The target is a colicin D domain-containing protein from Halobacteria, possibly a single domain of it.

Target sequence: MHVQRIKNDPKDNTVQGGTESKSYPDSGIDFPDPQLNAKFKHANDFGIDGNWNKENKQRFEQALREHITDKATKVIEGTYHKQPAIHYYNPQTKNNVMIYPDGEFWSAWKLSGEQEKHLLTTGDL

Starting minibinder sequence: QEEERRREERDASYSPEERQRRREKKIAYLKAMIALSRRRLQELVIHGGADTEKYIIALMEFIQILEEALAKLEAQ

Here is the predicted structure of the unmutated complex.
Amino acid sequence: MHVQRIKNDPKDNTVQGGTESKSYPDSGIDFPDPQLNAKFKHANDFGIDGNWNKENKQRFEQALREHITDKATKVIEGTYHKQPAIHYYNPQTKNNVMIYPDGEFWSAWKLSGEQEKHLLTTGDL
Amino acid sequence: QEEERRREERDASYSPEERQRRREKKIAYLKAMIALSRRRLQELVIHGGADTEKYIIALMEFIQILEEALAKLEAQ
Repeated sequence: MHVQRIKNDPKDNTVQGGTESKSYPDSGIDFPDPQLNAKFKHANDFGIDGNWNKENKQRFEQALREHITDKATKVIEGTYHKQPAIHYYNPQTKNNVMIYPDGEFWSAWKLSGEQEKHLLTTGDL
Repeated sequence: QEEERRREERDASYSPEERQRRREKKIAYLKAMIALSRRRLQELVIHGGADTEKYIIALMEFIQILEEALAKLEAQ
């Protein structure tokens, strides 16, 4: 008896291409203020212009949450700096949001073409 | 490393009640992620072709990392 398998042509790389983010939880993700502050240097990649302040902190967090739940965003289980990380990668914007395995925000930025290729082929940044 | 040390110092500064709330959120996230990752693993095993073995192994290792993190939190 022949075992049934899904025929996936050379372009199929579900691990490196990710799974749609709507299948993964977003309500347990935590954004500690010190981490938002440390990574605010990337906020303009997510449409937040201006200085660090209470209003822009809240806008940055909201933009990160909207990115994570965006229907075009893909979830890639991989690494960051050789440590386990969950990548929320959006191919339309090229933005990537990385979450620690325990659901805490780690970092986020708009990927260069080389970083995008590396993430999609290896799951690593 | 430095990131982990900073997280530990931050966590030590929270009240016991806040630490418990944050712990409960992390447990819920880990349980949901483990469930979804196991479903993805099952799909790869059942429907994946011959070239998916390395991805199956990597996903199994990732799930083990999540389960160890969950067990550590639940032991607190």

Every structure and every effect on binding described here is a computed prediction, not a measurement.

## Variant 1

Problem: What does R40A do in the binder's second helix?

Solution: The ranking hardly moves. Alanine gives up arginine's salt bridge to target E77 and its contact with target V15. The binder shifts and its third helix reaches target M1 and V3, perhaps compensating. The swap is not kept.

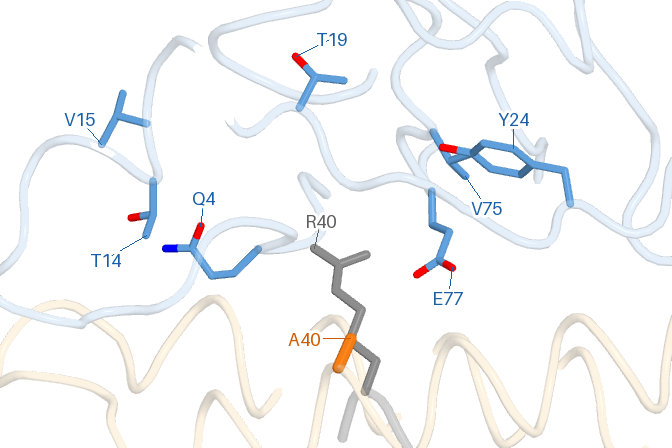
R40A near target V15 and E77, with the old side chain gray, the new one orange and target residues blue. Each close-up shows one of several predicted models, with close polar atoms joined by dashes; the description keeps to bonds found in a majority of the models.

## Variant 2

Problem: How does F62L, in the third helix, fare?

Solution: It is predicted to strengthen binding. Phenylalanine lay against target E77 and I86; leucine touches E77 and P101. The smaller hydrophobic side chain may let the helices settle differently, as binder K26 and Y29 gain hydrogen bonds to the target backbone. This becomes the parent sequence.

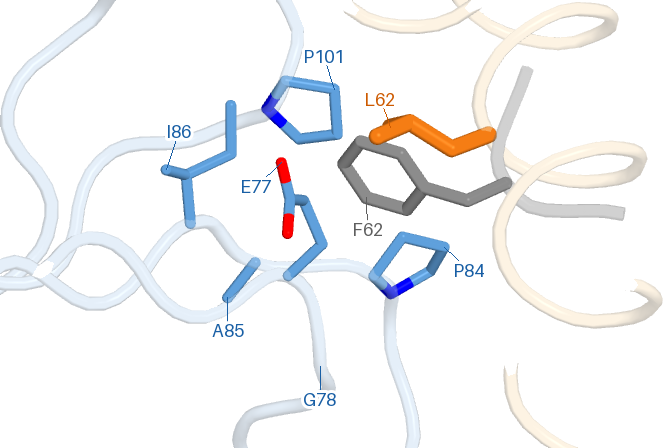
F62L with target E77, I86 and P101.

## Variant 3

Problem: What follows from K54Y in the third helix?

Solution: The variant ranks worse. Lysine grazed target T122, and tyrosine finds no lasting partner. The cost may lie elsewhere: in the shifted pose, binder K26 loses its salt bridge to target D30 and its backbone hydrogen bonds to target G28 and D102.

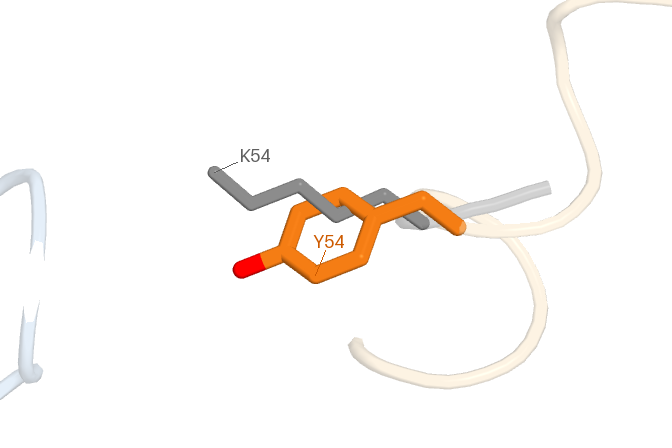
K54Y, with the old binder superimposed on the new pose and no target residue near enough to draw.

## Variant 4

Problem: Does K25R, which keeps a positive charge in the second helix, matter?

Solution: The modelled interface deteriorates. Both side chains merely brush target S27 and G28, so local contacts do not explain it. Elsewhere, binder K26 stops packing against target D102, and binder R40 loses a hydrogen bond to target T19.

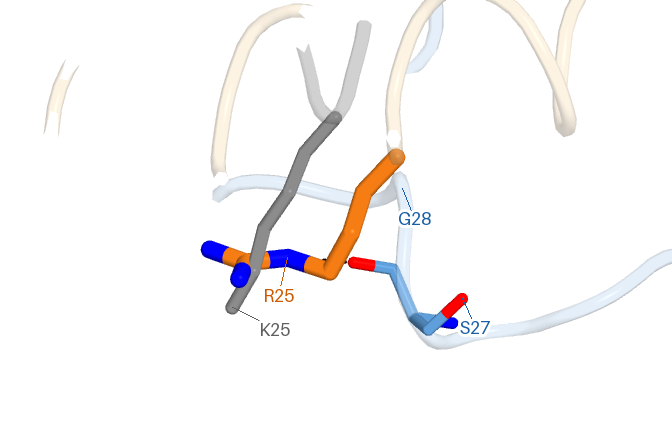
K25R beside target S27 and G28.

## Variant 5

Problem: What happens when L30R, M33W, D51M and L62E come together?

Solution: They are predicted to weaken binding. Binder E62 puts a negative charge beside target E77, where leucine had packed, and W33 trades target P25 for E77. R30 and M51 contribute little contact. Charge repulsion is a plausible cause, though no swap is isolated.

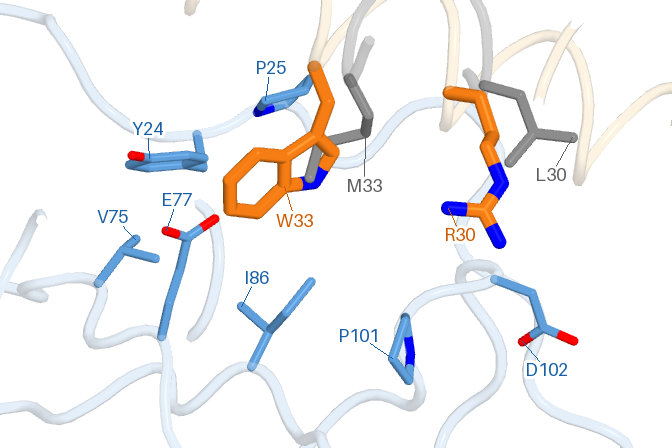
M33W and L30R among target Y24, E77, I86 and D102.

## Variant 6

Problem: How does the binder respond to Q1L, K25S, Y29N and D51W?

Solution: It ranks worse. Binder Y29 spread across target P25, G28 and I29; the smaller asparagine leaves these, though it reaches target Y24 and hydrogen-bonds to the D102 backbone. Binder W51 meets target N8, while L1 and S25 offer little. Losing the ring may hurt, but the swaps cannot be separated.

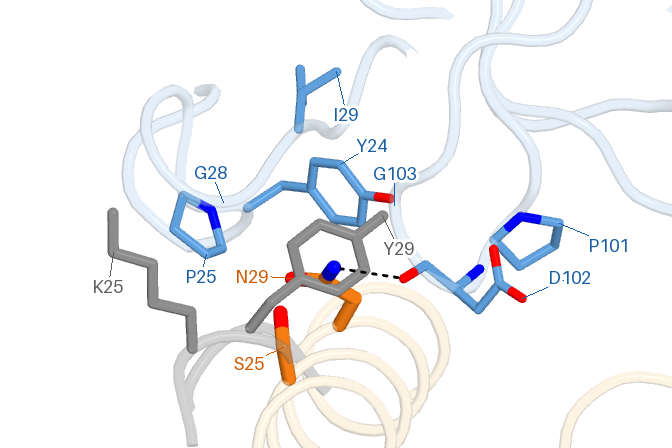
Y29N and K25S near target P25, G28 and D102.

## Variant 7

Problem: What is the combined effect of K25P, L36S, R40Y and Y55L?

Solution: Predicted binding weakens. Binder Y40 loses arginine's links to target T19 and E77, S36 keeps only target Y24, and L55 adds target T14. Binder P25 touches target G28, but proline can distort a helix, which might explain why neighbouring K26 loses backbone hydrogen bonds.

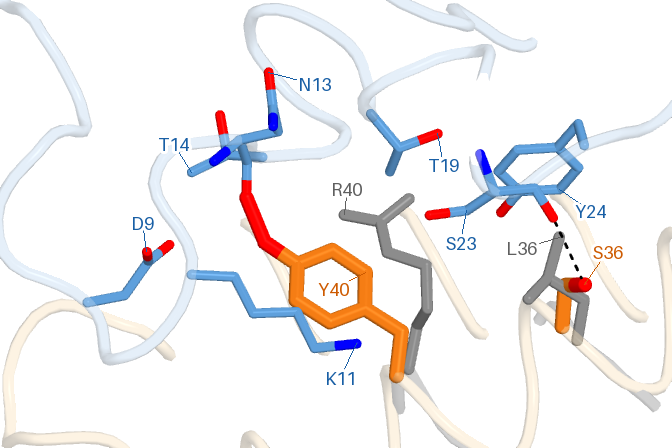
R40Y and L36S near target T19, S23 and Y24, with the old binder superimposed on the new pose.

## Variant 8

Problem: What does D51N do in the loop before the third helix?

Solution: The ranking is essentially unchanged. Neither side chain holds a stable target contact, so the charge here appears dispensable. The parent sequence stays.

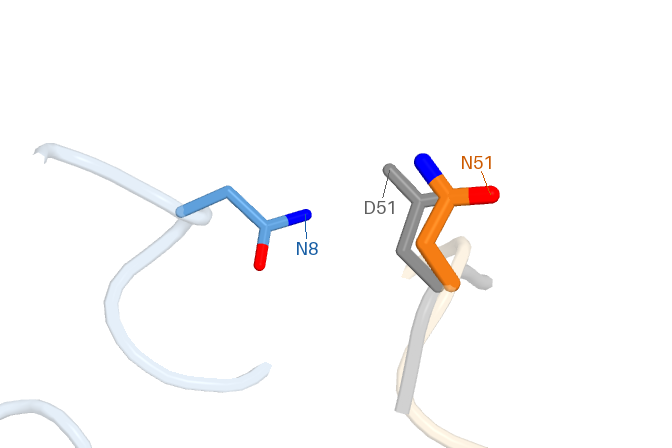
D51N near target N8, with the old binder superimposed on the new pose.

## Variant 9

Problem: And what about a ring at that position, D51Y?

Solution: The variant ranks level with the parent sequence. Tyrosine reaches target N13, which aspartate did not, while binder R40 loses its hydrogen bond to target T19. An added contact need not be a net gain.

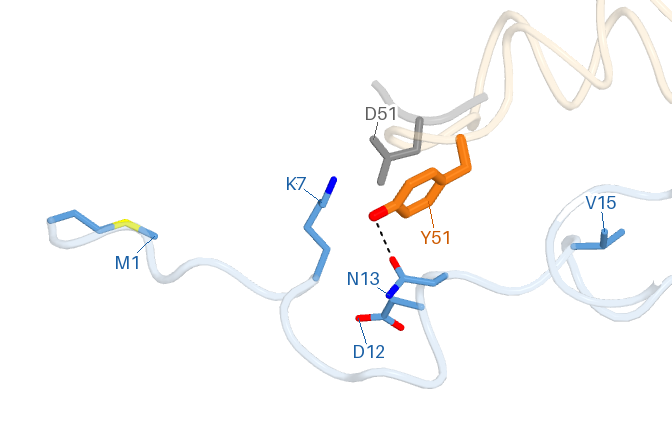
D51Y with target D12, N13 and V15.

## Variant 10

Problem: What comes of removing a third-helix side chain with K54G?

Solution: Predicted binding stays about the same. Lysine only skimmed target T122, so glycine seems to sacrifice little. The swap is not carried forward.

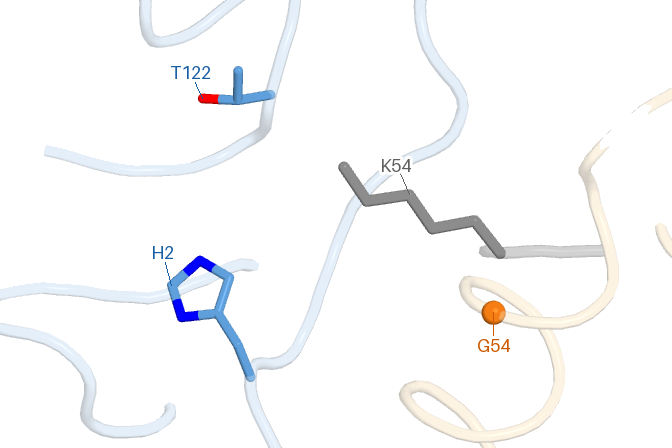
K54G near target H2 and T122.

## Variant 11

Problem: How does D51A compare with the parent sequence?

Solution: It ranks about equally. Alanine, like aspartate, has no persistent target partner, which again suggests a tolerant loop position.

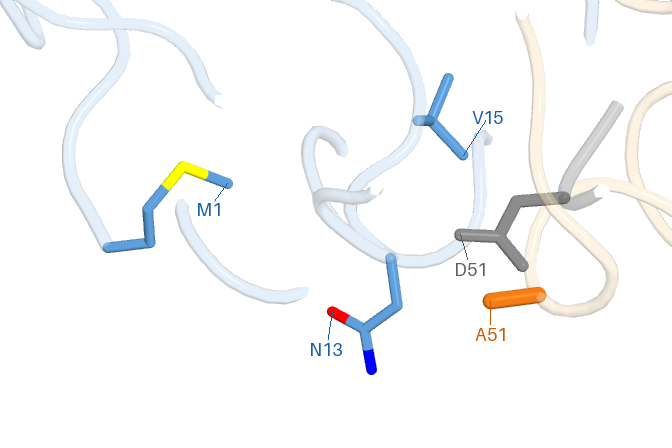
D51A near target M1, N13 and V15.

## Variant 12

Problem: What do E3A, R22W, K26L and L62F do together?

Solution: The variant ranks far worse, and no reliable pose emerges. Binder R22 and K26 both formed salt bridges with target D30, and K26 also hydrogen-bonded to the target backbone. Hydrophobic replacements can do neither, a likely cause, though E3 and the earlier gain from L62 are lost too.

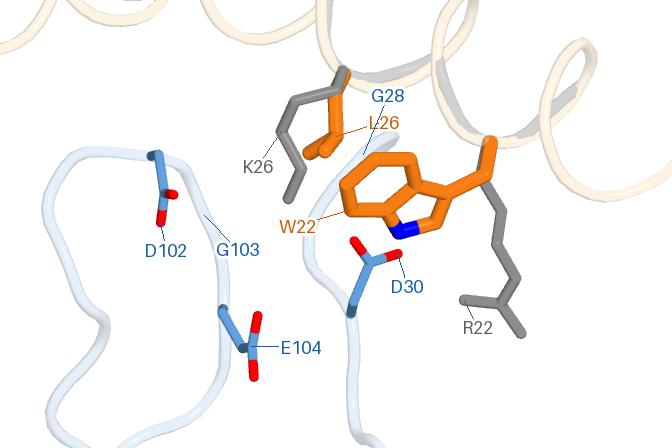
K26L and R22W superimposed on the parent's pose, near target G28, D30 and D102.

## Variant 13

Problem: What does reversing a second-helix charge with R40D do?

Solution: The modelled interface holds about steady. Arginine's bonds to target T19 and E77 give way to a salt bridge with target K22. This new partner may offset the losses, which include several bonds from binder K26. The parent sequence stays.

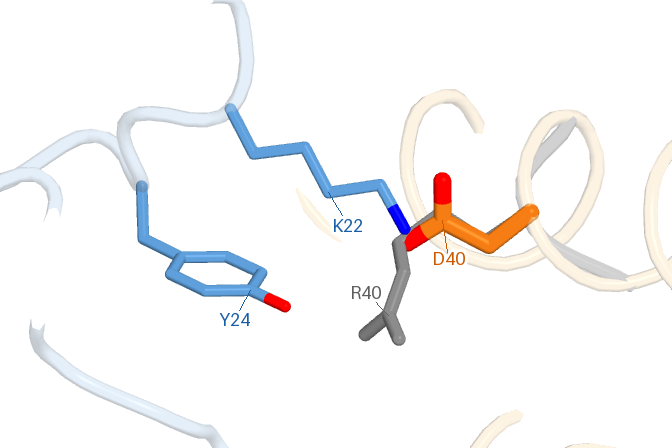
R40D near target K22 and Y24, with the old binder superimposed on the new pose.

## Variant 14

Problem: How does A58I, in the third helix, fare?

Solution: The modelled interface improves greatly. Alanine made no lasting contact, whereas isoleucine packs against target E77 and G78. Glycine leaves the backbone exposed, and a branched hydrophobic side chain probably fills the space over it. This becomes the parent sequence.

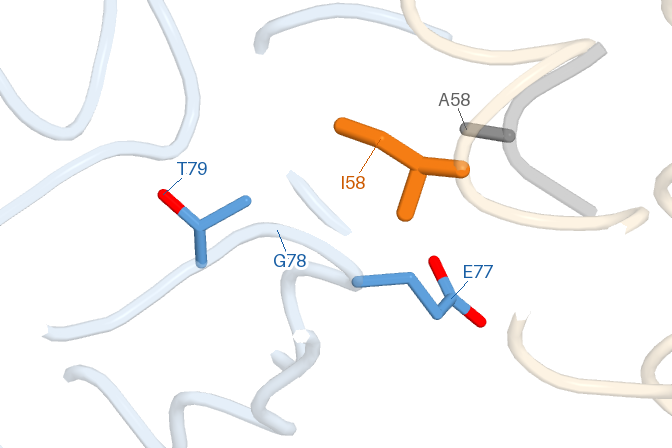
A58I with target E77, G78 and T79.

## Variant 15

Problem: What happens with S37H in the second helix?

Solution: It ranks far worse and yields no trustworthy pose. Serine had no stable target contact to lose. The larger ring might crowd this arrangement, but there are no contacts to confirm that.

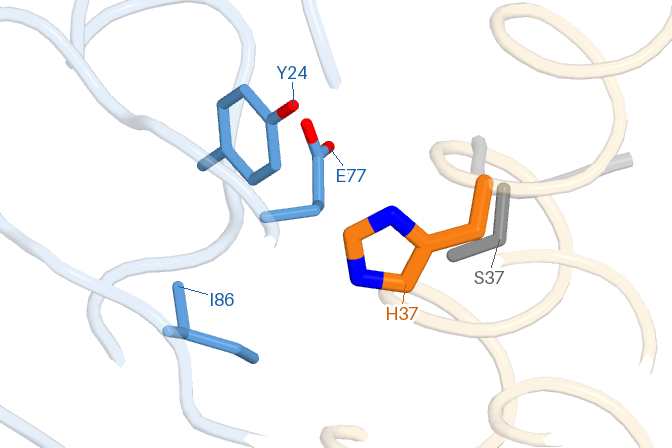
S37H superimposed on the parent's pose, near target Y24, E77 and I86.

## Variant 16

Problem: What does K54G do now that the parent sequence carries I58?

Solution: This time it is predicted to weaken binding. In this parent, binder K54 forms a salt bridge with target D124 and a hydrogen bond to the target T122 backbone. Glycine loses both, which likely explains why a once neutral swap now has a cost.

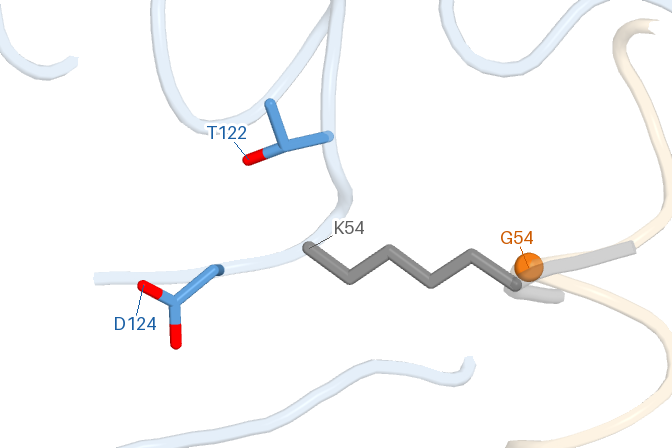
K54G with target T122 and D124.

## Variant 17

Problem: How do R10Y, L36P, R40Y and T52I fare together?

Solution: The modelled interface deteriorates sharply. Binder Y10 loses the salt bridge to target E104, P36 leaves target Y24, and Y40 abandons target E77 for R5 and I6. Binder I52 stays out of contact. Proline may disrupt the second helix, but its share is unknown.

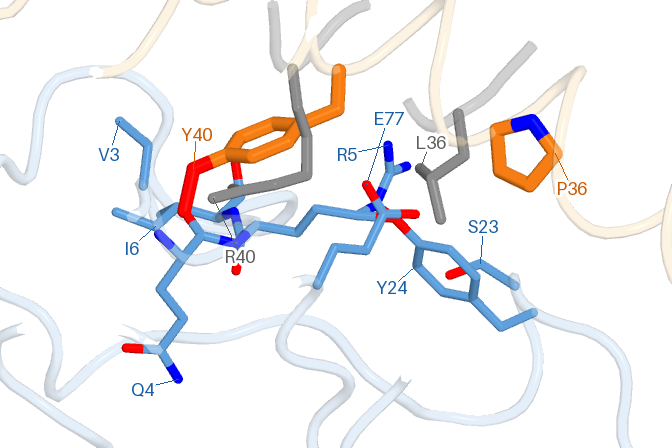
R40Y and L36P near target R5, I6, Y24 and E77.

## Variant 18

Problem: What results from E3N, Y29F, L36E and E61A?

Solution: Predicted binding is much weaker. Binder F29 keeps tyrosine's packing but loses the hydrogen bond to the target P101 backbone, and E36 sets a charge against target Y24. N3 removes a like-charge pairing with target E104, and A61 drops a faint contact. Binder K26 also loses bonds, so the blame cannot be assigned.

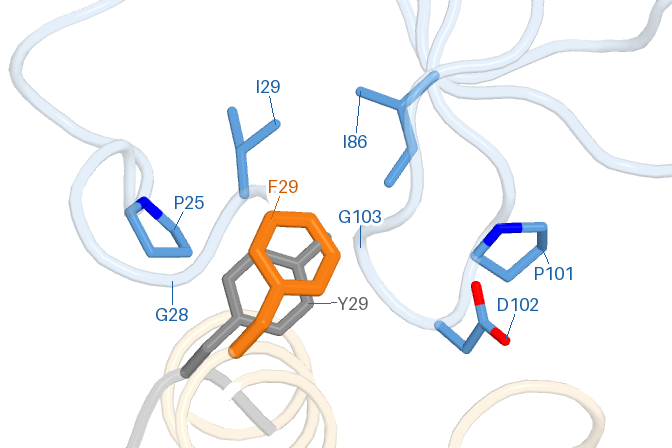
Y29F among target P25, G28, I29 and P101.

## Variant 19

Problem: What do R10H, K31R, S37H and I65A do together?

Solution: The variant ranks better and becomes the parent sequence. Binder H37 packs against target Y24 and E77 and hydrogen-bonds to E77. H10 moves from target P32 and E104 to D33, A65 keeps target P101 but leaves P84, and R31 has no stable contact. Since S37H alone ranked far worse, its companions presumably permit a pose that accommodates the ring, though which one does so is unknown.

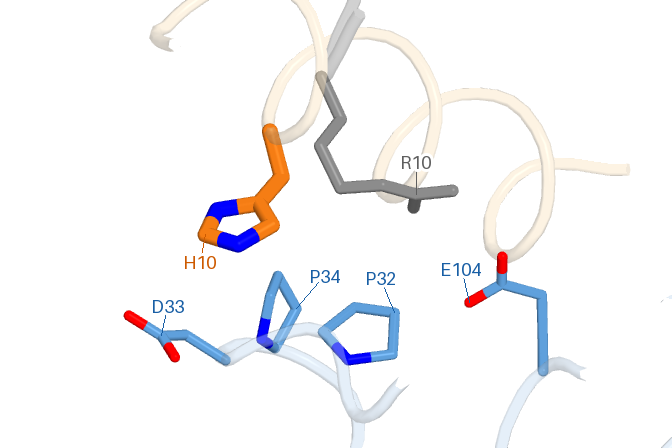
R10H with target P32, D33, P34 and E104.

## What the target wants

The best design carries R10H, K31R, S37H, A58I, F62L and I65A. It ranks far better than the start, with a confidently predicted interface.

Final sequence: QEEERRREEHDASYSPEERQRRREKKIAYLRAMIALHRRRLQELVIHGGADTEKYIIILMELIQALEEALAKLEAQ

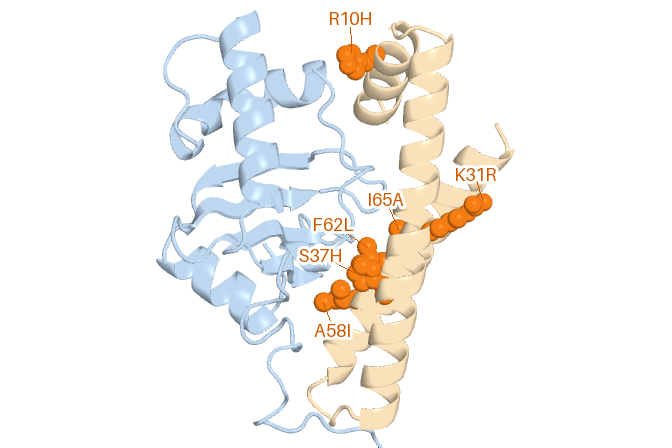
The final complex, with the target pale blue, the binder pale orange and side chains changed from the start as orange spheres.

The predictions favor aliphatic side chains on the binder's third helix: isoleucine at 58 over target E77 and G78, and leucine at 62 against target E77, I86 and P101. On the second helix, they favor keeping binder Y29, M33 and L36 along the target loop from Y24 to I29, although these were changed only in combinations.

Binder lysines suit the acidic patches, with K26 meeting target D30 and nearby backbone, and K54 meeting target D124 once I58 is present. Binder H37, R40 and Y55 supply polar partners for target E77, but H37 is favored only with its accompanying swaps, and position 40 tolerated alanine and aspartate in earlier parents. Binder position 51 appears permissive.

The predictions argue against arginine at binder position 25 and tyrosine or glycine at 54. On the weaker evidence of combined swaps, they also discourage proline in the second helix, acidic residues at 36 or 62, and hydrophobic replacements at 22 and 26.